Q: The target is a bacterial YdhG-like domain-containing protein.

Target sequence: MGTTSTDVEHYLDDLQHPLKDGVLRLRAAILACDPDLTEHVKWNAPSFCRDGQDRVTFRLHPRDELQLVFHRGAGVRADTAEFTFHDPTGLLTWLAPDRAVIDFPDLRAVDVRQAQVVALVRRWVST

Starting minibinder: MRSLEEVIEEIERLVERALRELGEFLDNEEAYEEAFEDYLESLSEMYRGKISDEELARVIRRLIREFARRKRQ

All structures and outcomes here are computed predictions about the interface, not measurements.

What does the binder swap E21G do?

A: The modelled interaction stays about the same, so the starting design is kept. Neither glutamate nor glycine at this helix 1 position gives the binder a reliable placement on the target.

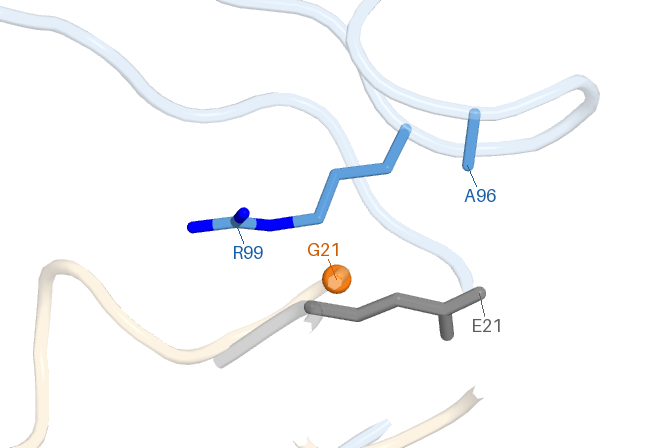
E21G near target A96 and R99, with the old side chain in gray, the new in orange and target residues in blue. Each close-up shows one of several predicted models, with close polar atoms joined by dashes; some don't hold up in repeat predictions, and the text doesn't count them.

Q: What about E24G with Y39R?

A: The modelled interaction gets weaker, and both swaps are dropped. Helix 1 loses an acid and helix 2 trades a ring for a positive charge, but neither design docks with enough certainty to show why that hurts.

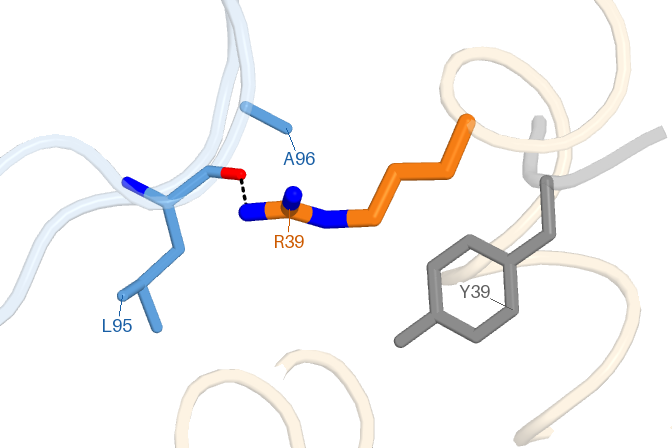
Y39R near target L95 and A96, with the old binder laid onto the new pose.

Q: And L22W, E24Y and L43F together?

A: This mutant also weakens the modelled interaction, so the starting design stands. Aromatic rings added to helices 1 and 2 leave the placement uncertain, with no dependable contacts to interpret.

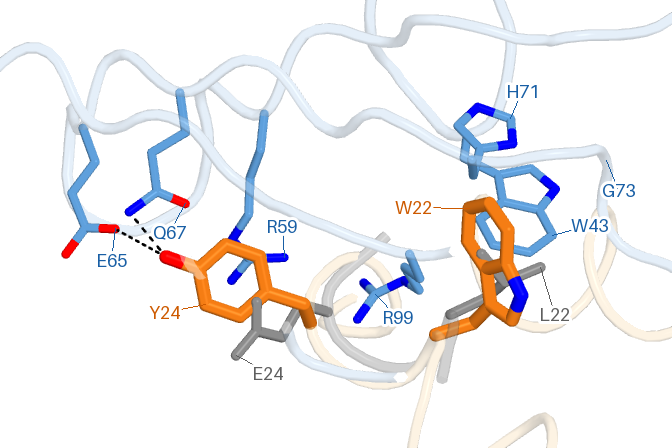
L22W and E24Y among target W43, R59, H71 and R99.

Q: What happens with D27Y?

A: The modelled interaction gets stronger, making this the best design so far. The binder now settles into a definite position, where its loop residue Y27 hydrogen-bonds to target N44 and rests against target H61. Tyrosine offers a broad ring and a polar tip, which probably suit this site better than a short, charged aspartate.

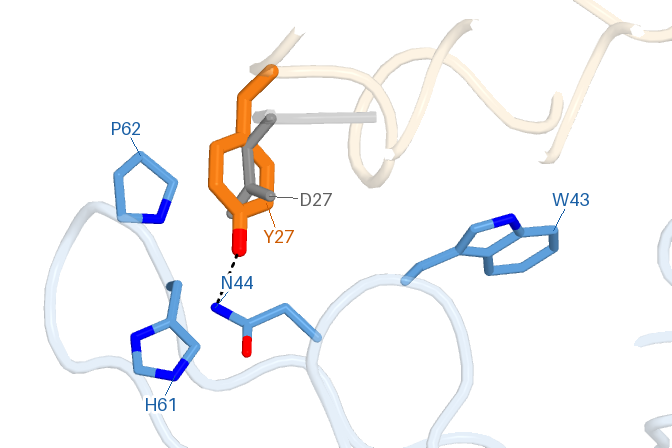
D27Y beside target W43, N44, H61 and P62.

Q: How does A31T fare on top of that?

A: It makes the modelled interaction much stronger and is kept. The alanine, in helix 2, has no consistent partner, whereas threonine meets target W43. Its slightly larger side chain seems to bridge the gap to the tryptophan.

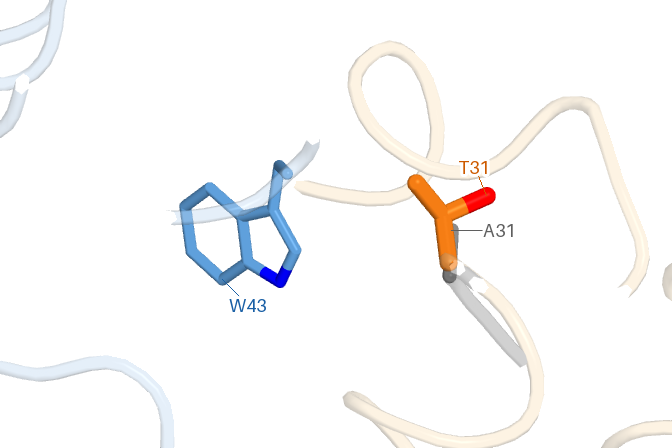
A31T beside target W43.

Q: What about L14E, L22W and F25L?

A: The modelled interaction gets much weaker, and none is kept. In helix 1, E14 only grazes target V76, which the leucine sits against. L25 loses the phenylalanine's contacts with target W43 and T57 and only brushes R59 and V69. Binder W22 reaches more of the target, but binder E24 loses its salt bridge to target R59. No single swap can be blamed.

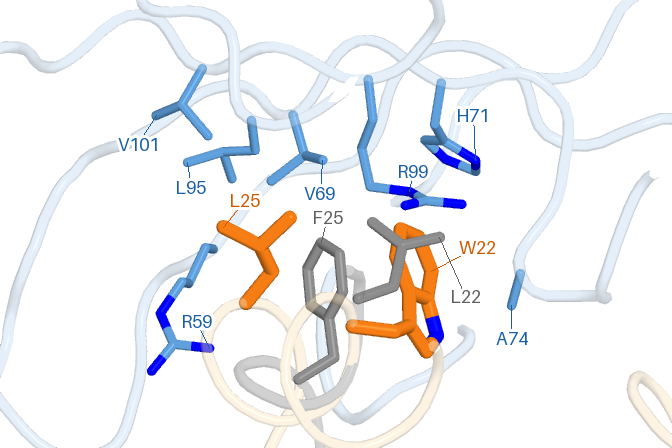
F25L and L22W among target R59, V69, H71, A74 and R99.

Q: And E24I?

A: A stronger modelled interaction makes this the best design so far. Isoleucine gives up the salt bridge to target R59 but still lies against that residue, adds a backbone hydrogen bond to it and reaches target V69. Binder L22 also gains target A74. Nonpolar packing appears to be worth more here than the charge pair.

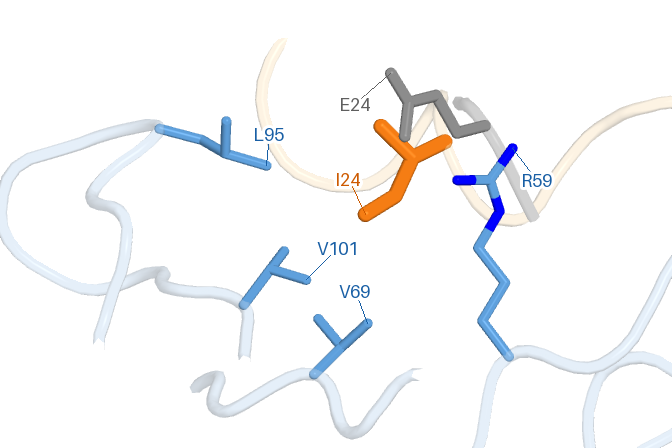
E24I near target R59, V69, L95 and V101.

Q: What do L22W and F25M do as a pair?

A: They weaken the modelled interaction greatly and are set aside. W22 adds target W43, V69 and R99 to the leucine's partners, H71 and A74. M25 keeps target W43 but trades T57 and V69 for R59. Binder Y39 now meets target A74, and binder E34 touches target K42 without its former salt bridge. Wider contact evidently need not mean a better fit.

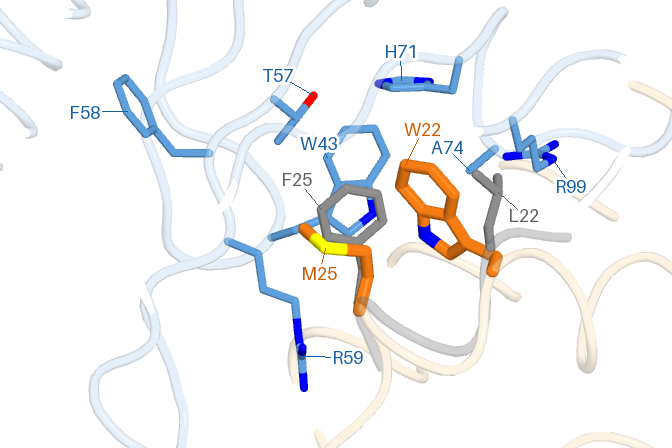
L22W and F25M among target W43, T57, R59, H71, A74 and R99.

Q: And L22W alone?

A: Again the modelled interaction is much weaker, so leucine stays. Tryptophan retains target H71 and A74 and adds W43, G73 and R99, but the bridge from binder E34 to target K42 disappears. The large ring may be hard to accommodate among these neighbours.

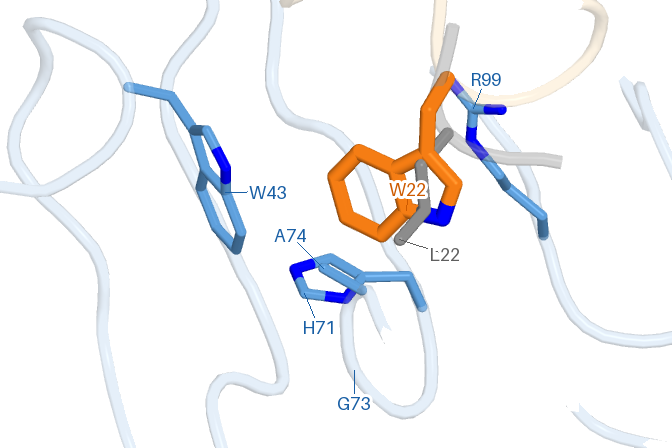
L22W near target W43, H71, G73, A74 and R99.

Q: What about F25M alone?

A: The modelled interaction weakens sharply, and the swap is dropped. Methionine touches the same target residues as phenylalanine, W43, T57 and V69, but binder L22 loses target A74 and binder E34 loses its bridge to target K42. In this setting, a flexible chain may brace the interface less well than a ring.

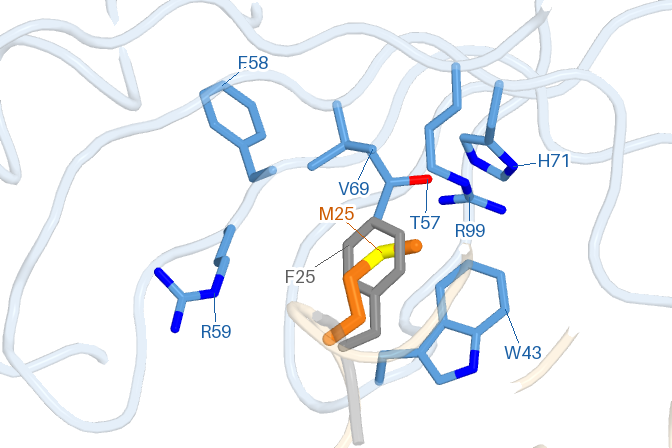
F25M among target W43, T57, R59 and V69.

Q: What does Y27L do?

A: It leaves the modelled interaction much weaker, so tyrosine stays. Y27 hydrogen-bonds to target N44 and lies against H61 and P62, while the leucine mutant has no reliable placement. That suggests the ring, its hydroxyl or both anchor the loop.

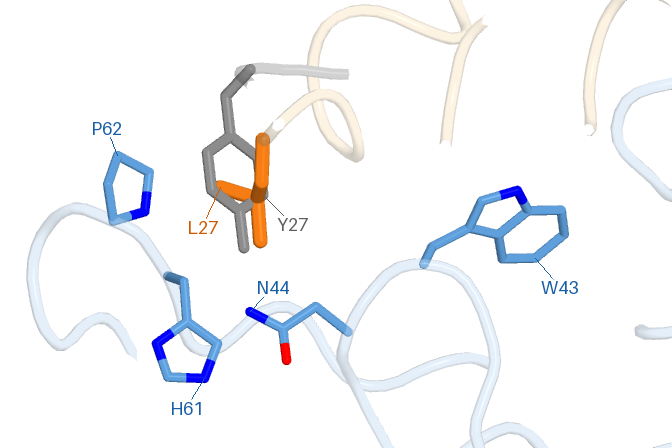
Y27L beside target W43, N44, H61 and P62.

Q: And T31F?

A: The modelled interaction gets far weaker, and threonine is retained. Phenylalanine still meets target W43 and adds N44, but binder E34 loses its packing against W43 and its hydrogen bond to that residue's backbone. The ring probably crowds this spot.

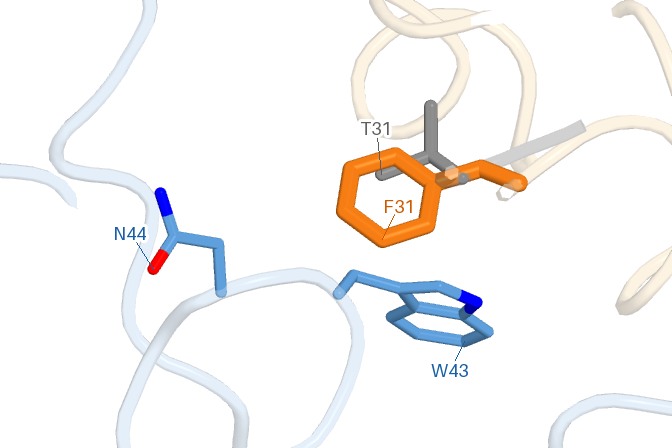
T31F beside target W43 and N44.

Q: How about R2K?

A: The modelled interaction is essentially unchanged, and the swap is not adopted. Neither side chain makes lasting contact with the target. Binder R17 and L22 lose contacts with target R77 and A74, respectively, at little apparent cost.

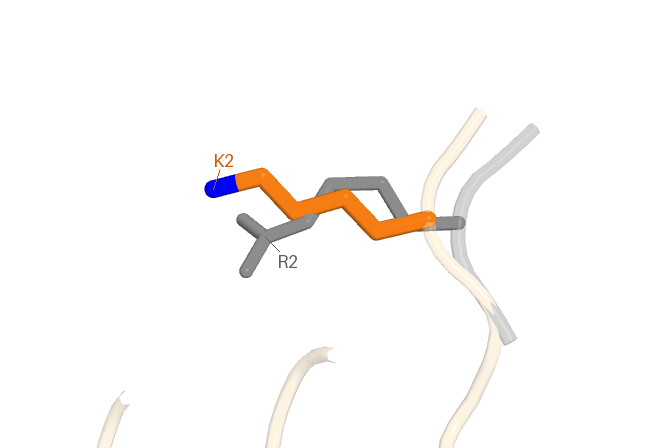
R2K, with the old binder laid onto the new pose and no target residue close enough to draw.

Q: What happens with L22W, F25M and Y39F together?

A: The modelled interaction gets stronger, and all three carry forward. W22 and M25 have the same target partners as when swapped as a pair, while position 39 moves from target G75 and V76 to A74. Binder A35 gains target W43, and binder S42 gains target V76.

Only Y39F separates this mutant from the much weaker pair, so removing that hydroxyl makes the difference in this setting. Perhaps it lets helix 2 settle beside the bulky W22. What Y39F does alone is unknown.

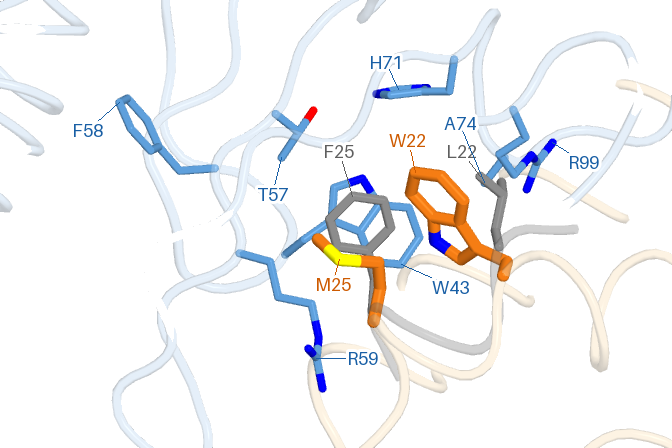
L22W and F25M near target W43, T57, R59, H71, A74 and R99.

Q: What about E21K, W22R and L43F?

A: The modelled interaction becomes much weaker, and the mutant is discarded. Beforehand, binder E21 touches target A96, binder L43 touches target V76, and W22 nestles among target W43, V69, H71, A74 and R99. Afterwards there is no trustworthy placement. New positive charges near target R99 could be responsible, but the swaps cannot be separated.

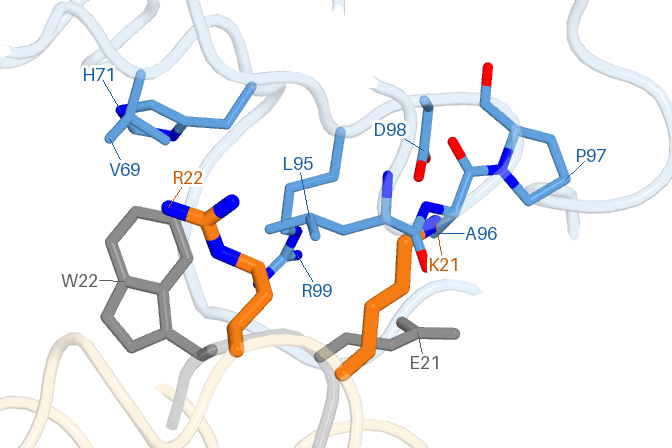
W22R and E21K near target V69, H71, A96, D98 and R99, with the mutant laid onto the earlier design's pose.

Q: And S42V?

A: It greatly weakens the modelled interaction, so serine stays. Binder S42 sits against target G75 and V76 and hydrogen-bonds to the V76 backbone. With valine, the docking becomes uncertain, plausibly because a branched side chain without a hydroxyl fits poorly so close to the target loop.

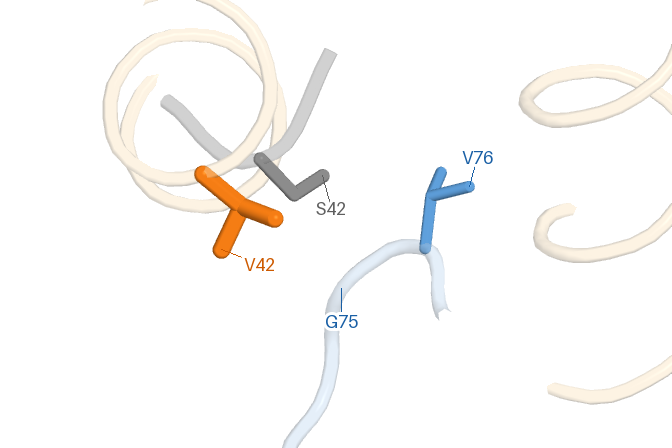
S42V beside target G75 and V76.

Q: What do V7I and A18T do?

A: The modelled interaction is far weaker, and the pair is dropped. Position 7 has no steady partner either way. A18 grazes target V76, but T18 meets target W43 as the binder shifts. Binder W22 trades target A74 for T57, binder E21 leaves target A96, and binder I24 loses its hydrogen bond to target R59. The shift may explain the loss, though which swap drives it is unclear.

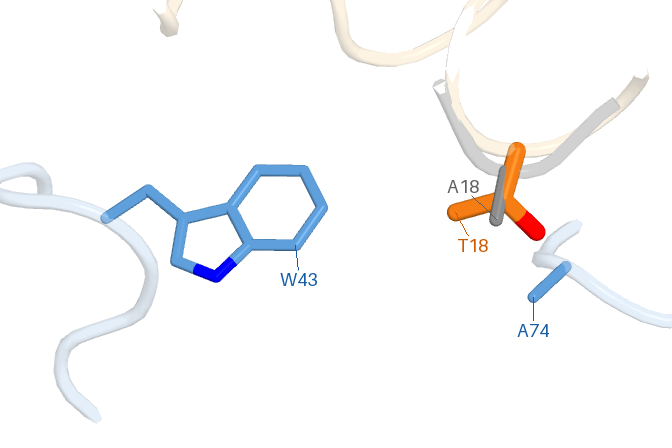
A18T near target W43 and A74, with the old binder laid onto the new pose.

Q: And A18T with G23S?

A: This pair strengthens the modelled interaction and is kept. T18 now rests against target V76, which alanine only brushes, while position 23 has no steady partner before or after. Binder E21 gains a salt bridge to target R99, though it also nears the like-charged target D98, and binder M46 leaves V76. Since A18T appears in both a weaker and a stronger mutant, its companion seems to matter, and neither swap earns sole credit.

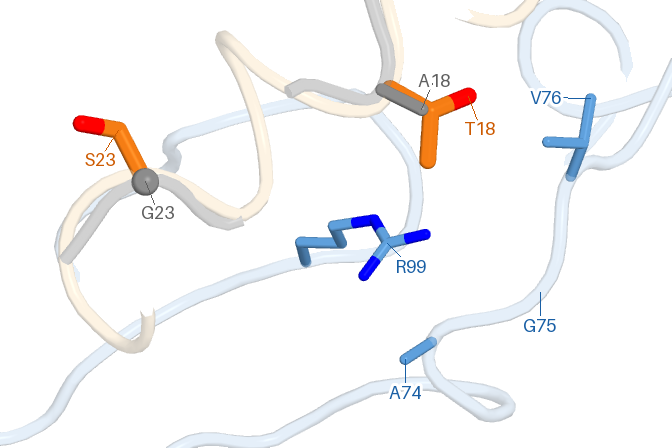
A18T and G23S near target A74, G75, V76 and R99.

Q: What about T18Y, W22V and Y27F?

A: The modelled interaction gets much weaker, so the best design so far stands. Before the swaps, binder T18 rests against target V76, binder W22 lies among target W43, V69, H71, A74 and R99, and binder Y27 hydrogen-bonds to target N44 while touching H61 and P62. The mutant cannot be placed reliably, so its contacts are unknown. A large ring at 18 may crowd V76, valine may leave the tryptophan's space underfilled, and phenylalanine lacks tyrosine's hydroxyl, but no one swap can be singled out.

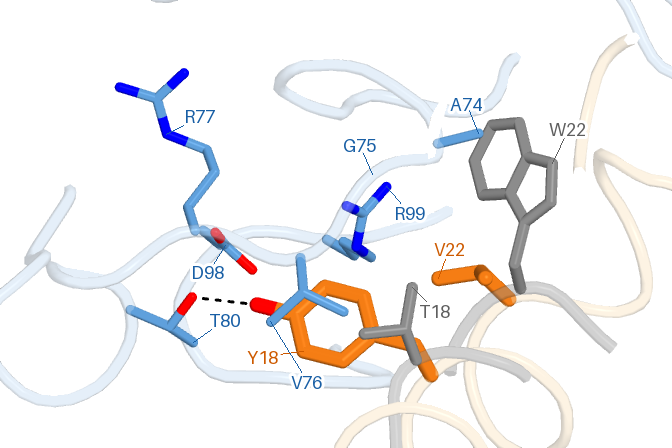
T18Y and W22V near target A74, G75, V76, R77 and R99.

Q: Where does that leave the design?

A: The mutant that adds A18T and G23S is the best overall, with a much stronger modelled interaction than the start and a confidently predicted interface. It carries A18T, L22W, G23S, E24I, F25M, D27Y, A31T and Y39F.

Final sequence: MRSLEEVIEEIERLVERTLREWSIMLYNEETYEEAFEDFLESLSEMYRGKISDEELARVIRRLIREFARRKRQ

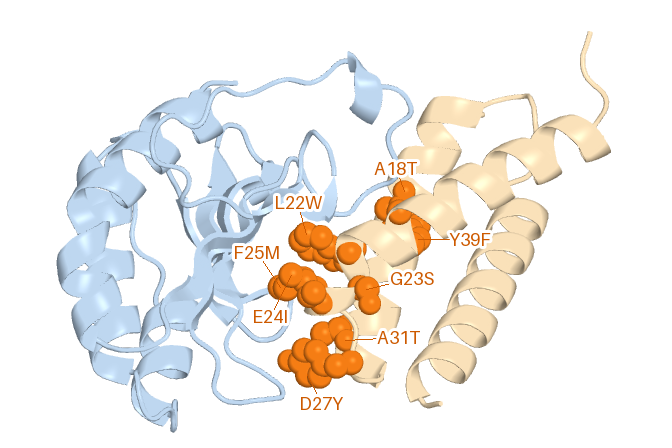
The final complex, with the target pale blue, the binder pale orange and side chains that differ from the start as orange spheres.

Q: What does this target want from a binder?

A: The predictions favor a tyrosine at binder position 27, hydrogen-bonding to target N44 and lying against H61 and P62, and a modest threonine at 31 against target W43. At 24 they prefer nonpolar isoleucine to glutamate beside target R59. Binder W22 and M25 cover the patch around target W43, V69 and H71, but are favored only alongside binder F39.

Along the target loop from A74 to A78, they favor a small, hydrogen-bonding serine at binder position 42, with binder L14, T18, F39 and L43 surrounding target V76. Salt bridges from binder E21 to target R99 and binder D38 to target K42 round out the modelled interface.

They disfavor leucine at 27, a bulky ring at 31, valine at 42, and W22 or M25 while 39 remains tyrosine. Positive charges at 21 and 22 also look unfavorable, as does the trio of T18Y, W22V and Y27F, though that evidence comes only from combined swaps.